# Mutating an antibody Fv against an ATP-dependent 26S proteasome regulatory subunit

The target is an ATP-dependent 26S proteasome regulatory subunit from Methanosarcinaceae.

Target sequence: MTKAGLWMRKRALIDTEPSITDEKAVEILKEFMSSQPPIGEEKASTVKVLSSSLVWKEDNEDKTRLAWWIRFIDSSFERDDSLPASVLIDAHSGEMLLFDYSRN

Starting heavy chain (HC) and light chain (LC), each numbered sequentially: VH: QVQLVQSGAEVKKPGASVKVSCKASGYTFTDYSIHWVRQAPGQGLEWMGWIHNKYGQKNYTQMFQGRVTMTRDTSISTAYMEVSRLRSDDTAVYYCAREGTRKKPYGAFDVWGKGTTVTVSS VL: QSALTQPPSASGSPGQSVTISCTGTSSDVGGYDYVSWYQQHPGKAPKLMIYEVSKRPSGVPDRFSGSKSGNTASLTVSGLQAEDEADYYCSSVNNSLIWVFGGGTKLTVL

The two are predicted to dock like this:
Amino acid sequence: MTKAGLWMRKRALIDTEPSITDEKAVEILKEFMSSQPPIGEEKASTVKVLSSSLVWKEDNEDKTRLAWWIRFIDSSFERDDSLPASVLIDAHSGEMLLFDYSRN
Amino acid sequence: QVQLVQSGAEVKKPGASVKVSCKASGYTFTDYSIHWVRQAPGQGLEWMGWIHNKYGQKNYTQMFQGRVTMTRDTSISTAYMEVSRLRSDDTAVYYCAREGTRKKPYGAFDVWGKGTTVTVSS
Amino acid sequence: QSALTQPPSASGSPGQSVTISCTGTSSDVGGYDYVSWYQQHPGKAPKLMIYEVSKRPSGVPDRFSGSKSGNTASLTVSGLQAEDEADYYCSSVNNSLIWVFGGGTKLTVL
């Protein structure tokens, strides 16, 4: 492997490797929820994470971003037929790219 | 002093875009969100959307999906709102207002800009 | 999506009390305690009068009070003064983080 080839592989690896863990992404989610009306601190403390996985998300400016896709519920989810909430958190910056929190 | 300073009045033709800025001072920008509210002449207040200054979460009213973009630059404590494909019924005063998220008053707009008049005419 | 429902006008004489209603749904006004009220004089930006249903920000006189029951919030202005003549808007938020204003009430002091 040439030095140029190694540099290219290092660039590609950085682009595909998260800078934040899924634990940090969940922490960001809970911090947002605890301060955001109408959710608030009480509901945020009841968050139960169902899954976390890395996905690629195209943003508004046609840039592809590596993101944590976190599926979760909280105490406002009455269990039975509700779809879980989800969030996409940029795996490098921690920016919240999508927050789907509709409960019915 | 806590204040929101908006960019100046704009006159636009139908089909153009407008971008209004809202510069915050006197408080920690990332402790709050910025909302955009417009008011057509003689009409009531219409909520357009918001952005969380810390986390970047944003929502728009259905009517503006696909036509509005709300952004912020935390390094200069400034929020922006851009409306594309302007129509004559977009003529309004556009306000920015802060929402307390980590500080009181929660879920309400305690500080408003003075408004930016956008006139869309041919 | 849909505006909260307010009466288009209200009136009272100096010293009287007036109550302005704001009706939403169980998904906004009825579901959460994040109802706020704004006063707007002609040509001016709105001013926050009430937040969290019944709380007054610093500098708002205690003759302005708020409450709610079910899906309807109320702003009561007691001891009416000429300066209270303005437009009044309620606002609420739902669990999708969408805010909405009421249609506004023009308060006239007779």

All structures and binding changes are computed predictions, not measurements.

## HC serine 33 to valine

HC Ser33, in CDR-H1, grazes the target's Gln36. Once it becomes valine, the predicted interaction with the target is severely undermined. The mutant has no reliable pose, so contacts cannot explain the loss, though a branched, nonpolar side chain may fit poorly here.

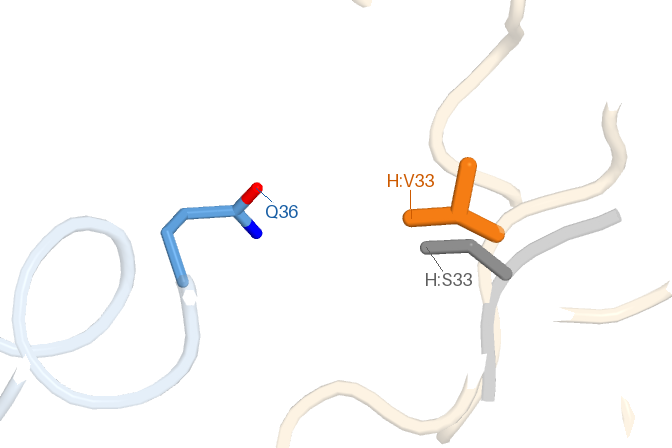
HC serine 33 to valine beside the target's Gln36, with the old side chain gray, the new one orange and target residues blue. Only one of the repeated predictions is pictured each time, with dashes for its possible hydrogen bonds; the discussion ignores those that don't recur across predictions.

## HC tyrosine 106 to glutamine

HC Tyr106, in CDR-H3, lightly touches the target's Pro37. The modelled interface after mutation to glutamine is plausibly as stable as before, and tyrosine stays. Gln106 hydrogen bonds to the backbone of the target's Ser35, but this apparently exposed bond may offer little over a bond to water.

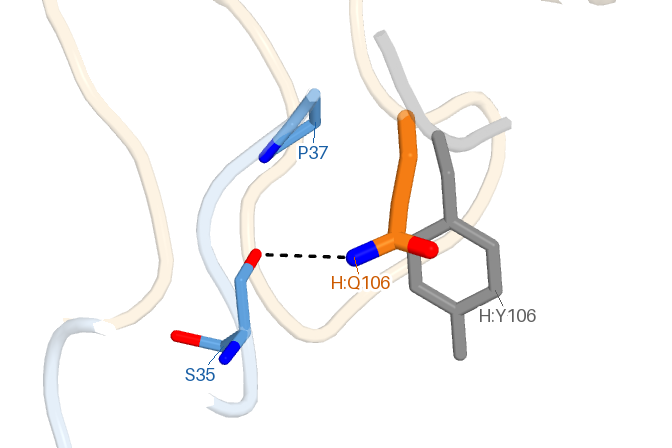
HC tyrosine 106 to glutamine, with the target's Ser35 and Pro37.

## HC glutamine 57 to leucine

HC Gln57, in CDR-H2, lies against the target's Phe32 and Phe99 and hydrogen bonds to the Phe99 backbone. With leucine here, the mutant is predicted to rank above the starting design as a binder, and it becomes the best design so far.

Leu57 gives up the hydrogen bond but keeps both phenylalanine contacts and adds the target's Met96 and Leu98. These residues form a hydrophobic patch between a helix and a strand, and covering it with a nonpolar side chain probably outweighs the lost bond.

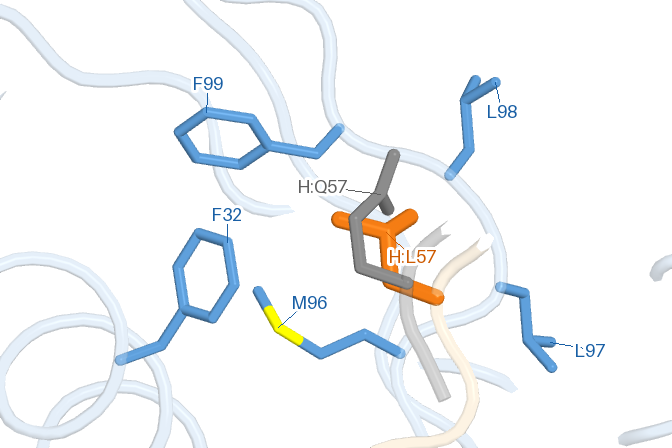
HC glutamine 57 to leucine, with the target's Phe32, Met96, Leu98 and Phe99.

## LC leucine 97 to methionine

LC Leu97, in CDR-L3, rests on the target's Phe32, Gln36 and Phe99. Once methionine replaces it, predicted binding is about that of the best design so far, and leucine stays.

Met97 keeps Gln36 and Phe99 but loses Phe32. Elsewhere, HC Tyr106 settles against the target's Ser35 and LC Trp99 against its Pro37, while LC Asn95 leaves its Tyr101. These shifts seem to balance, with another hydrophobic side chain serving about as well.

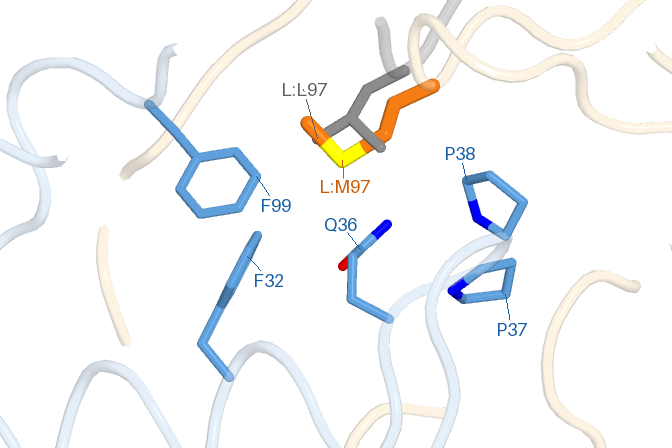
LC leucine 97 to methionine, with the target's Phe32, Gln36 and Phe99.

## HC leucine 57 to arginine

HC Leu57 covers the target's Phe32, Met96, Leu98 and Phe99. The computed interface after mutation to arginine is plausibly far less stable, so leucine is retained. No dependable pose emerges, but a long, charged side chain would likely be costly to bury in this nonpolar patch.

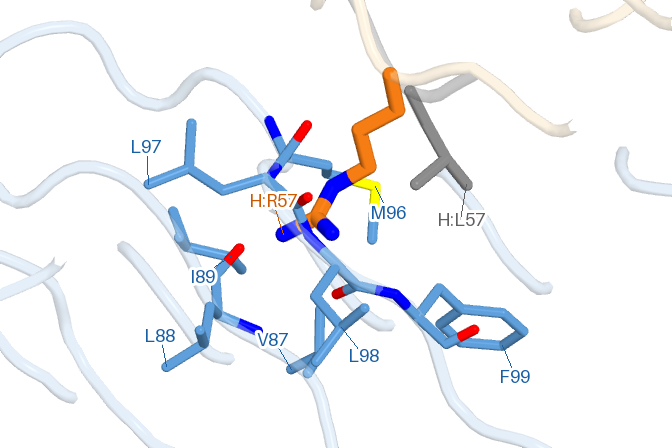
HC leucine 57 to arginine, laid onto the earlier design's pose, with target residues including Met96, Leu98 and Phe99.

## HC glycine 107 to tryptophan

HC Gly107, in CDR-H3, makes only faint contact with the target's Pro37. With tryptophan here, the mutant is expected to bind far less well than the best design so far. Its placement on the target is uncertain. The large indole may lack room, or the loop may need glycine's backbone freedom.

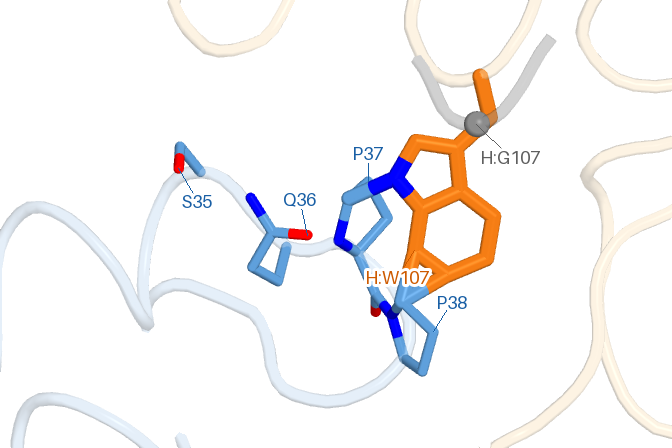
HC glycine 107 to tryptophan, with the target's Ser35, Gln36, Pro37 and Pro38.

## LC asparagine 94 to tyrosine

LC Asn94, in CDR-L3, brushes the target's Pro38. Once it becomes tyrosine, the predicted interaction is essentially preserved, and asparagine is kept. The ring also only brushes Pro38, so its bulk probably buries little extra surface. HC Glu99 gains a hydrogen bond to the target's Gln36, without evident benefit.

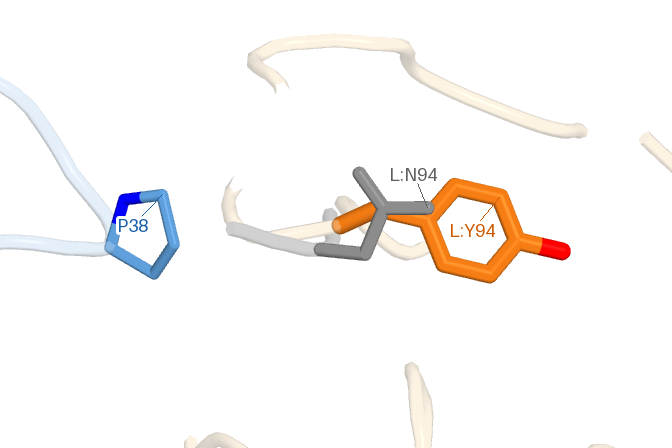
LC asparagine 94 to tyrosine, with the target's Pro38.

## HC tyrosine 55 to valine

HC Tyr55, in CDR-H2, packs against the target's Ile28, Phe32 and Met96. It also hydrogen bonds to Glu31 and makes a backbone-to-backbone hydrogen bond with Met96. The predicted interface after mutation to valine is much less stable, and tyrosine stays.

Val55 retains Phe32, Met96 and the backbone bond, but loses Ile28 and Glu31 on the target's helix. Hydrophobic character alone seems insufficient without tyrosine's reach and hydroxyl group.

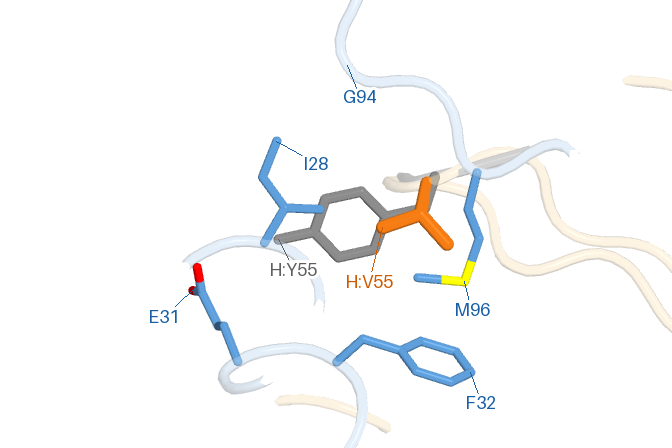
HC tyrosine 55 to valine, with the target's Ile28, Glu31, Phe32 and Met96.

## HC leucine 57 to asparagine

HC Leu57 sits on the target's Phe32, Met96, Leu98 and Phe99. With asparagine here, the mutant likely ranks far below the best design so far in predicted binding. It yields no trustworthy pose. Asparagine resembles leucine in size, which suggests that polarity is the trouble, and it may be too short for the backbone bond that glutamine makes.

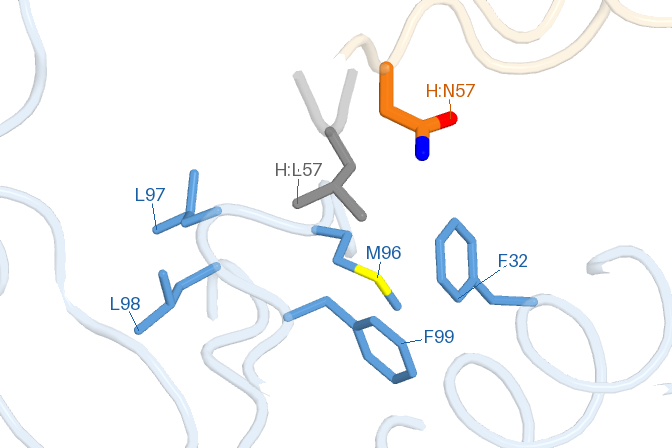
HC leucine 57 to asparagine, with the target's Phe32, Met96, Leu98 and Phe99.

## HC tyrosine 106 to arginine

In the best design so far, HC Tyr106 skims the target's Ser35 and Pro37. Once arginine replaces it, the predicted interaction is strengthened. This mutant, which also carries HC Leu57, becomes the best design so far.

Arg106 lightly touches the target's Ser34, Ser35 and Pro37, where the helix gives way to a loop. Such slight contacts do not explain the gain. A positive charge may suit the end of this helix, which would fit the neutral result with uncharged glutamine, but no salt bridge appears.

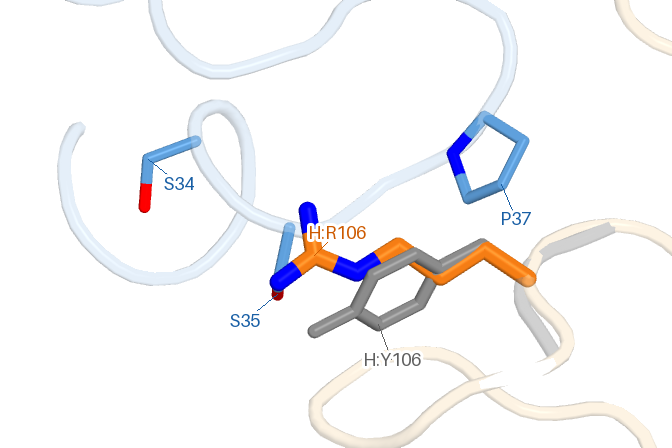
HC tyrosine 106 to arginine, with the target's Ser34, Ser35 and Pro37.

## HC tyrosine 55 to asparagine

HC Tyr55 spans the target's Ile28, Glu31, Phe32 and Met96. The modelled interface after mutation to asparagine is plausibly much less stable, so tyrosine remains. Asn55 holds only Met96, through packing and the backbone bond. Since valine also keeps that bond and fares poorly, tyrosine's value probably lies in its side chain reaching the helix.

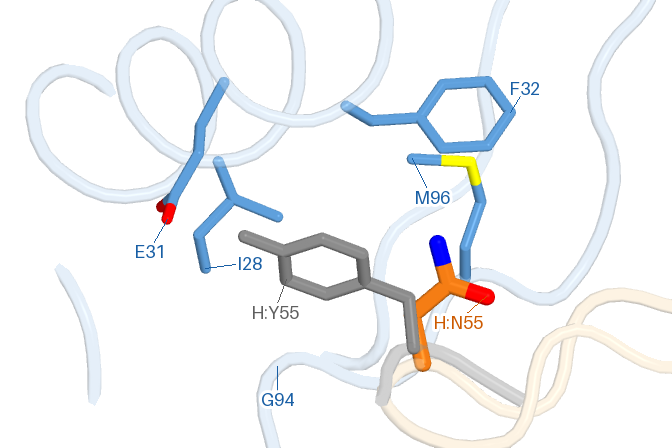
HC tyrosine 55 to asparagine, with the target's Ile28, Glu31, Phe32 and Met96.

## HC leucine 57 to asparagine, alongside HC Arg106

HC Leu57 still contacts the target's Phe32, Met96, Leu98 and Phe99, now in a design carrying HC Arg106. With asparagine here, the mutant is predicted to rank far below the best design so far, and leucine stays.

This time a pose is available: Asn57 keeps Phe32 and Met96 but loses Leu98 and Phe99 on the strand. New packing of HC Tyr55 on the target's Glu31 and LC Ser96 on its Ser102 apparently cannot make up for the poorly covered patch.

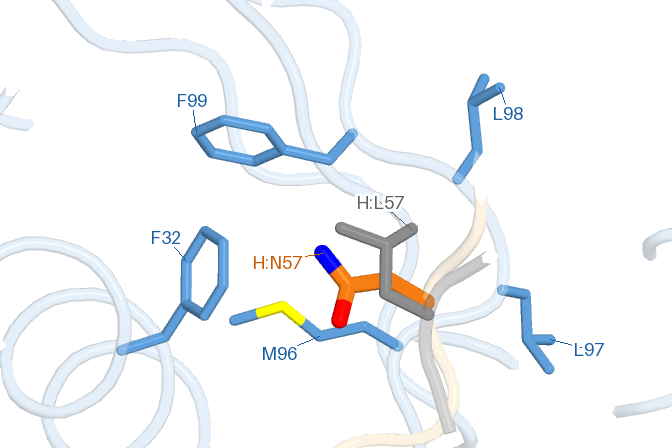
HC leucine 57 to asparagine, with the target's Phe32, Met96, Leu98 and Phe99.

## LC asparagine 95 to glycine

LC Asn95, in CDR-L3, leans on the target's Tyr101. Once it becomes glycine, computed binding is roughly unchanged, and the mutation is not carried forward. Gly95 only grazes the target's Pro38, Tyr101, Ser102 and Arg103, while LC Leu97 gains contact with its Ile39. The asparagine contact seems dispensable or easily offset.

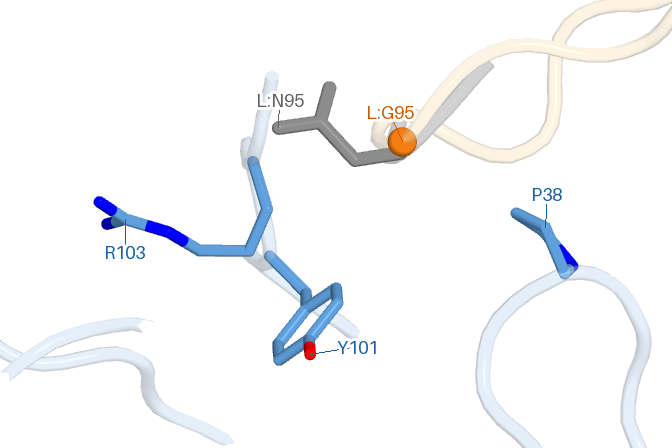
LC asparagine 95 to glycine, with the target's Pro38, Tyr101 and Arg103.

## HC threonine 101 to serine

HC Thr101, in CDR-H3, makes slight contact with the target's Ser35 and Gln36. The predicted interface after mutation to serine is about as stable as before, and threonine stays.

Ser101 touches both residues and Pro37 just as lightly, so the missing methyl group probably matters little. HC Arg102 now packs against the target's Ser35 and LC Tyr32 hydrogen bonds to its Asn104, with no clear net gain.

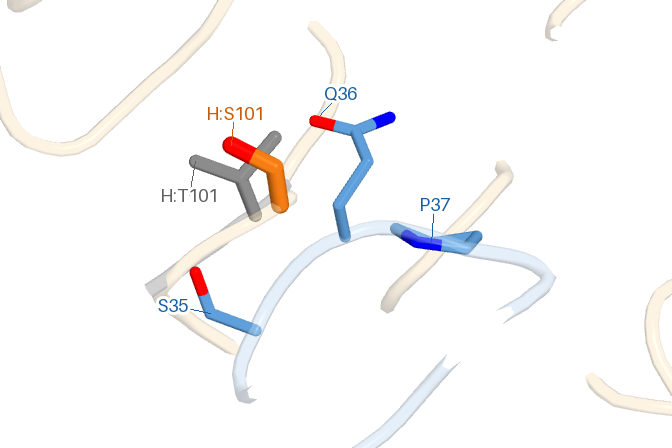
HC threonine 101 to serine, with the target's Ser35, Gln36 and Pro37.

## LC leucine 97 to aspartate

LC Leu97 nestles against the target's Phe32, Gln36 and Phe99. With aspartate here, the mutant is expected to rank far below the best design so far as a binder, and leucine is kept.

The antibody adopts a different pose, in which Asp97 hydrogen bonds to the target's Ser53 and forms a salt bridge with its Arg71. These bonds belong to another site and do not repair the original one. Methionine is tolerated, so the likely problem is placing a charge against the phenylalanines.

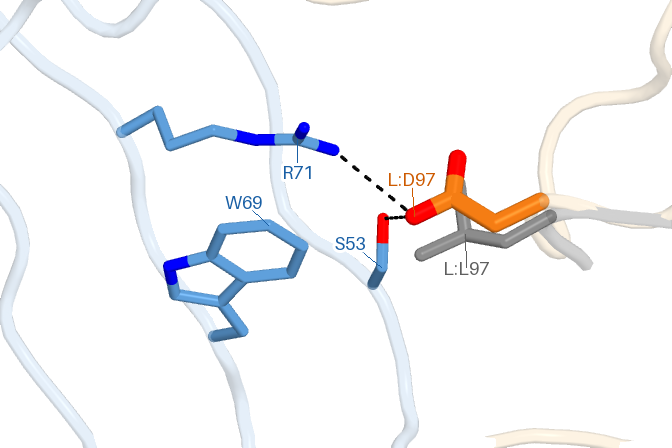
LC leucine 97 to aspartate, with the old binder laid onto the new pose and the target's Ser53, Trp69 and Arg71.

## LC tyrosine 32 to serine

LC Tyr32, in CDR-L1, packs against the target's Pro38. Once it becomes serine, the predicted interaction is largely preserved, and tyrosine stays. Ser32 scarcely reaches Pro38. The ring may be expendable because LC Tyr34 and Val93 also cover that proline.

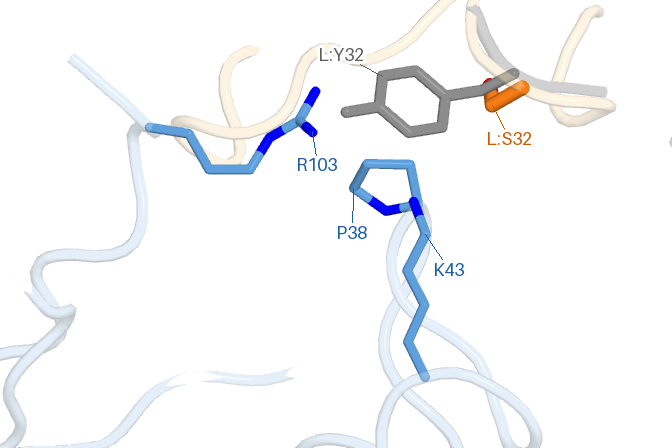
LC tyrosine 32 to serine, with the target's Pro38, Lys43 and Arg103.

## The final design

The best design overall carries HC glutamine 57 to leucine and HC tyrosine 106 to arginine. It is predicted to bind far better than the starting design, and its interface is modelled with confidence.

Final sequences: VH: QVQLVQSGAEVKKPGASVKVSCKASGYTFTDYSIHWVRQAPGQGLEWMGWIHNKYGLKNYTQMFQGRVTMTRDTSISTAYMEVSRLRSDDTAVYYCAREGTRKKPRGAFDVWGKGTTVTVSS VL: QSALTQPPSASGSPGQSVTISCTGTSSDVGGYDYVSWYQQHPGKAPKLMIYEVSKRPSGVPDRFSGSKSGNTASLTVSGLQAEDEADYYCSSVNNSLIWVFGGGTKLTVL

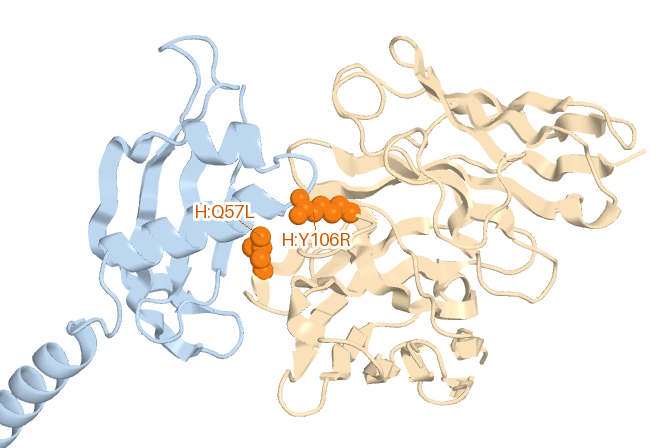
The final complex, with the target pale blue, the binder pale orange and the side chains that differ from the start as orange spheres.

## What this target wants from a binder

The predictions favor nonpolar coverage of the target's Phe32 and the neighboring Met96, Leu98 and Phe99. Leucine does best among the residues tried at HC 57, and leucine or methionine serves at LC 97. At HC 55 they favor tyrosine, whose ring reaches the target's Ile28 and whose hydroxyl can bond to its Glu31.

Around this core, HC Trp50 and His52 also contact the target's Phe32, HC Arg72 pairs with its Glu95, and LC Tyr34 and Val93 cover its Pro37 and Pro38, although none of these binder positions is tested. Arginine is favored at HC 106 for uncertain reasons. LC 32, 94 and 95 and HC 101 each accept the substitution tried, without gain.

The predictions argue against arginine or asparagine at HC 57, aspartate at LC 97, short side chains at HC 55, and added bulk at HC Ser33 or Gly107, where even a light contact may leave little room for change.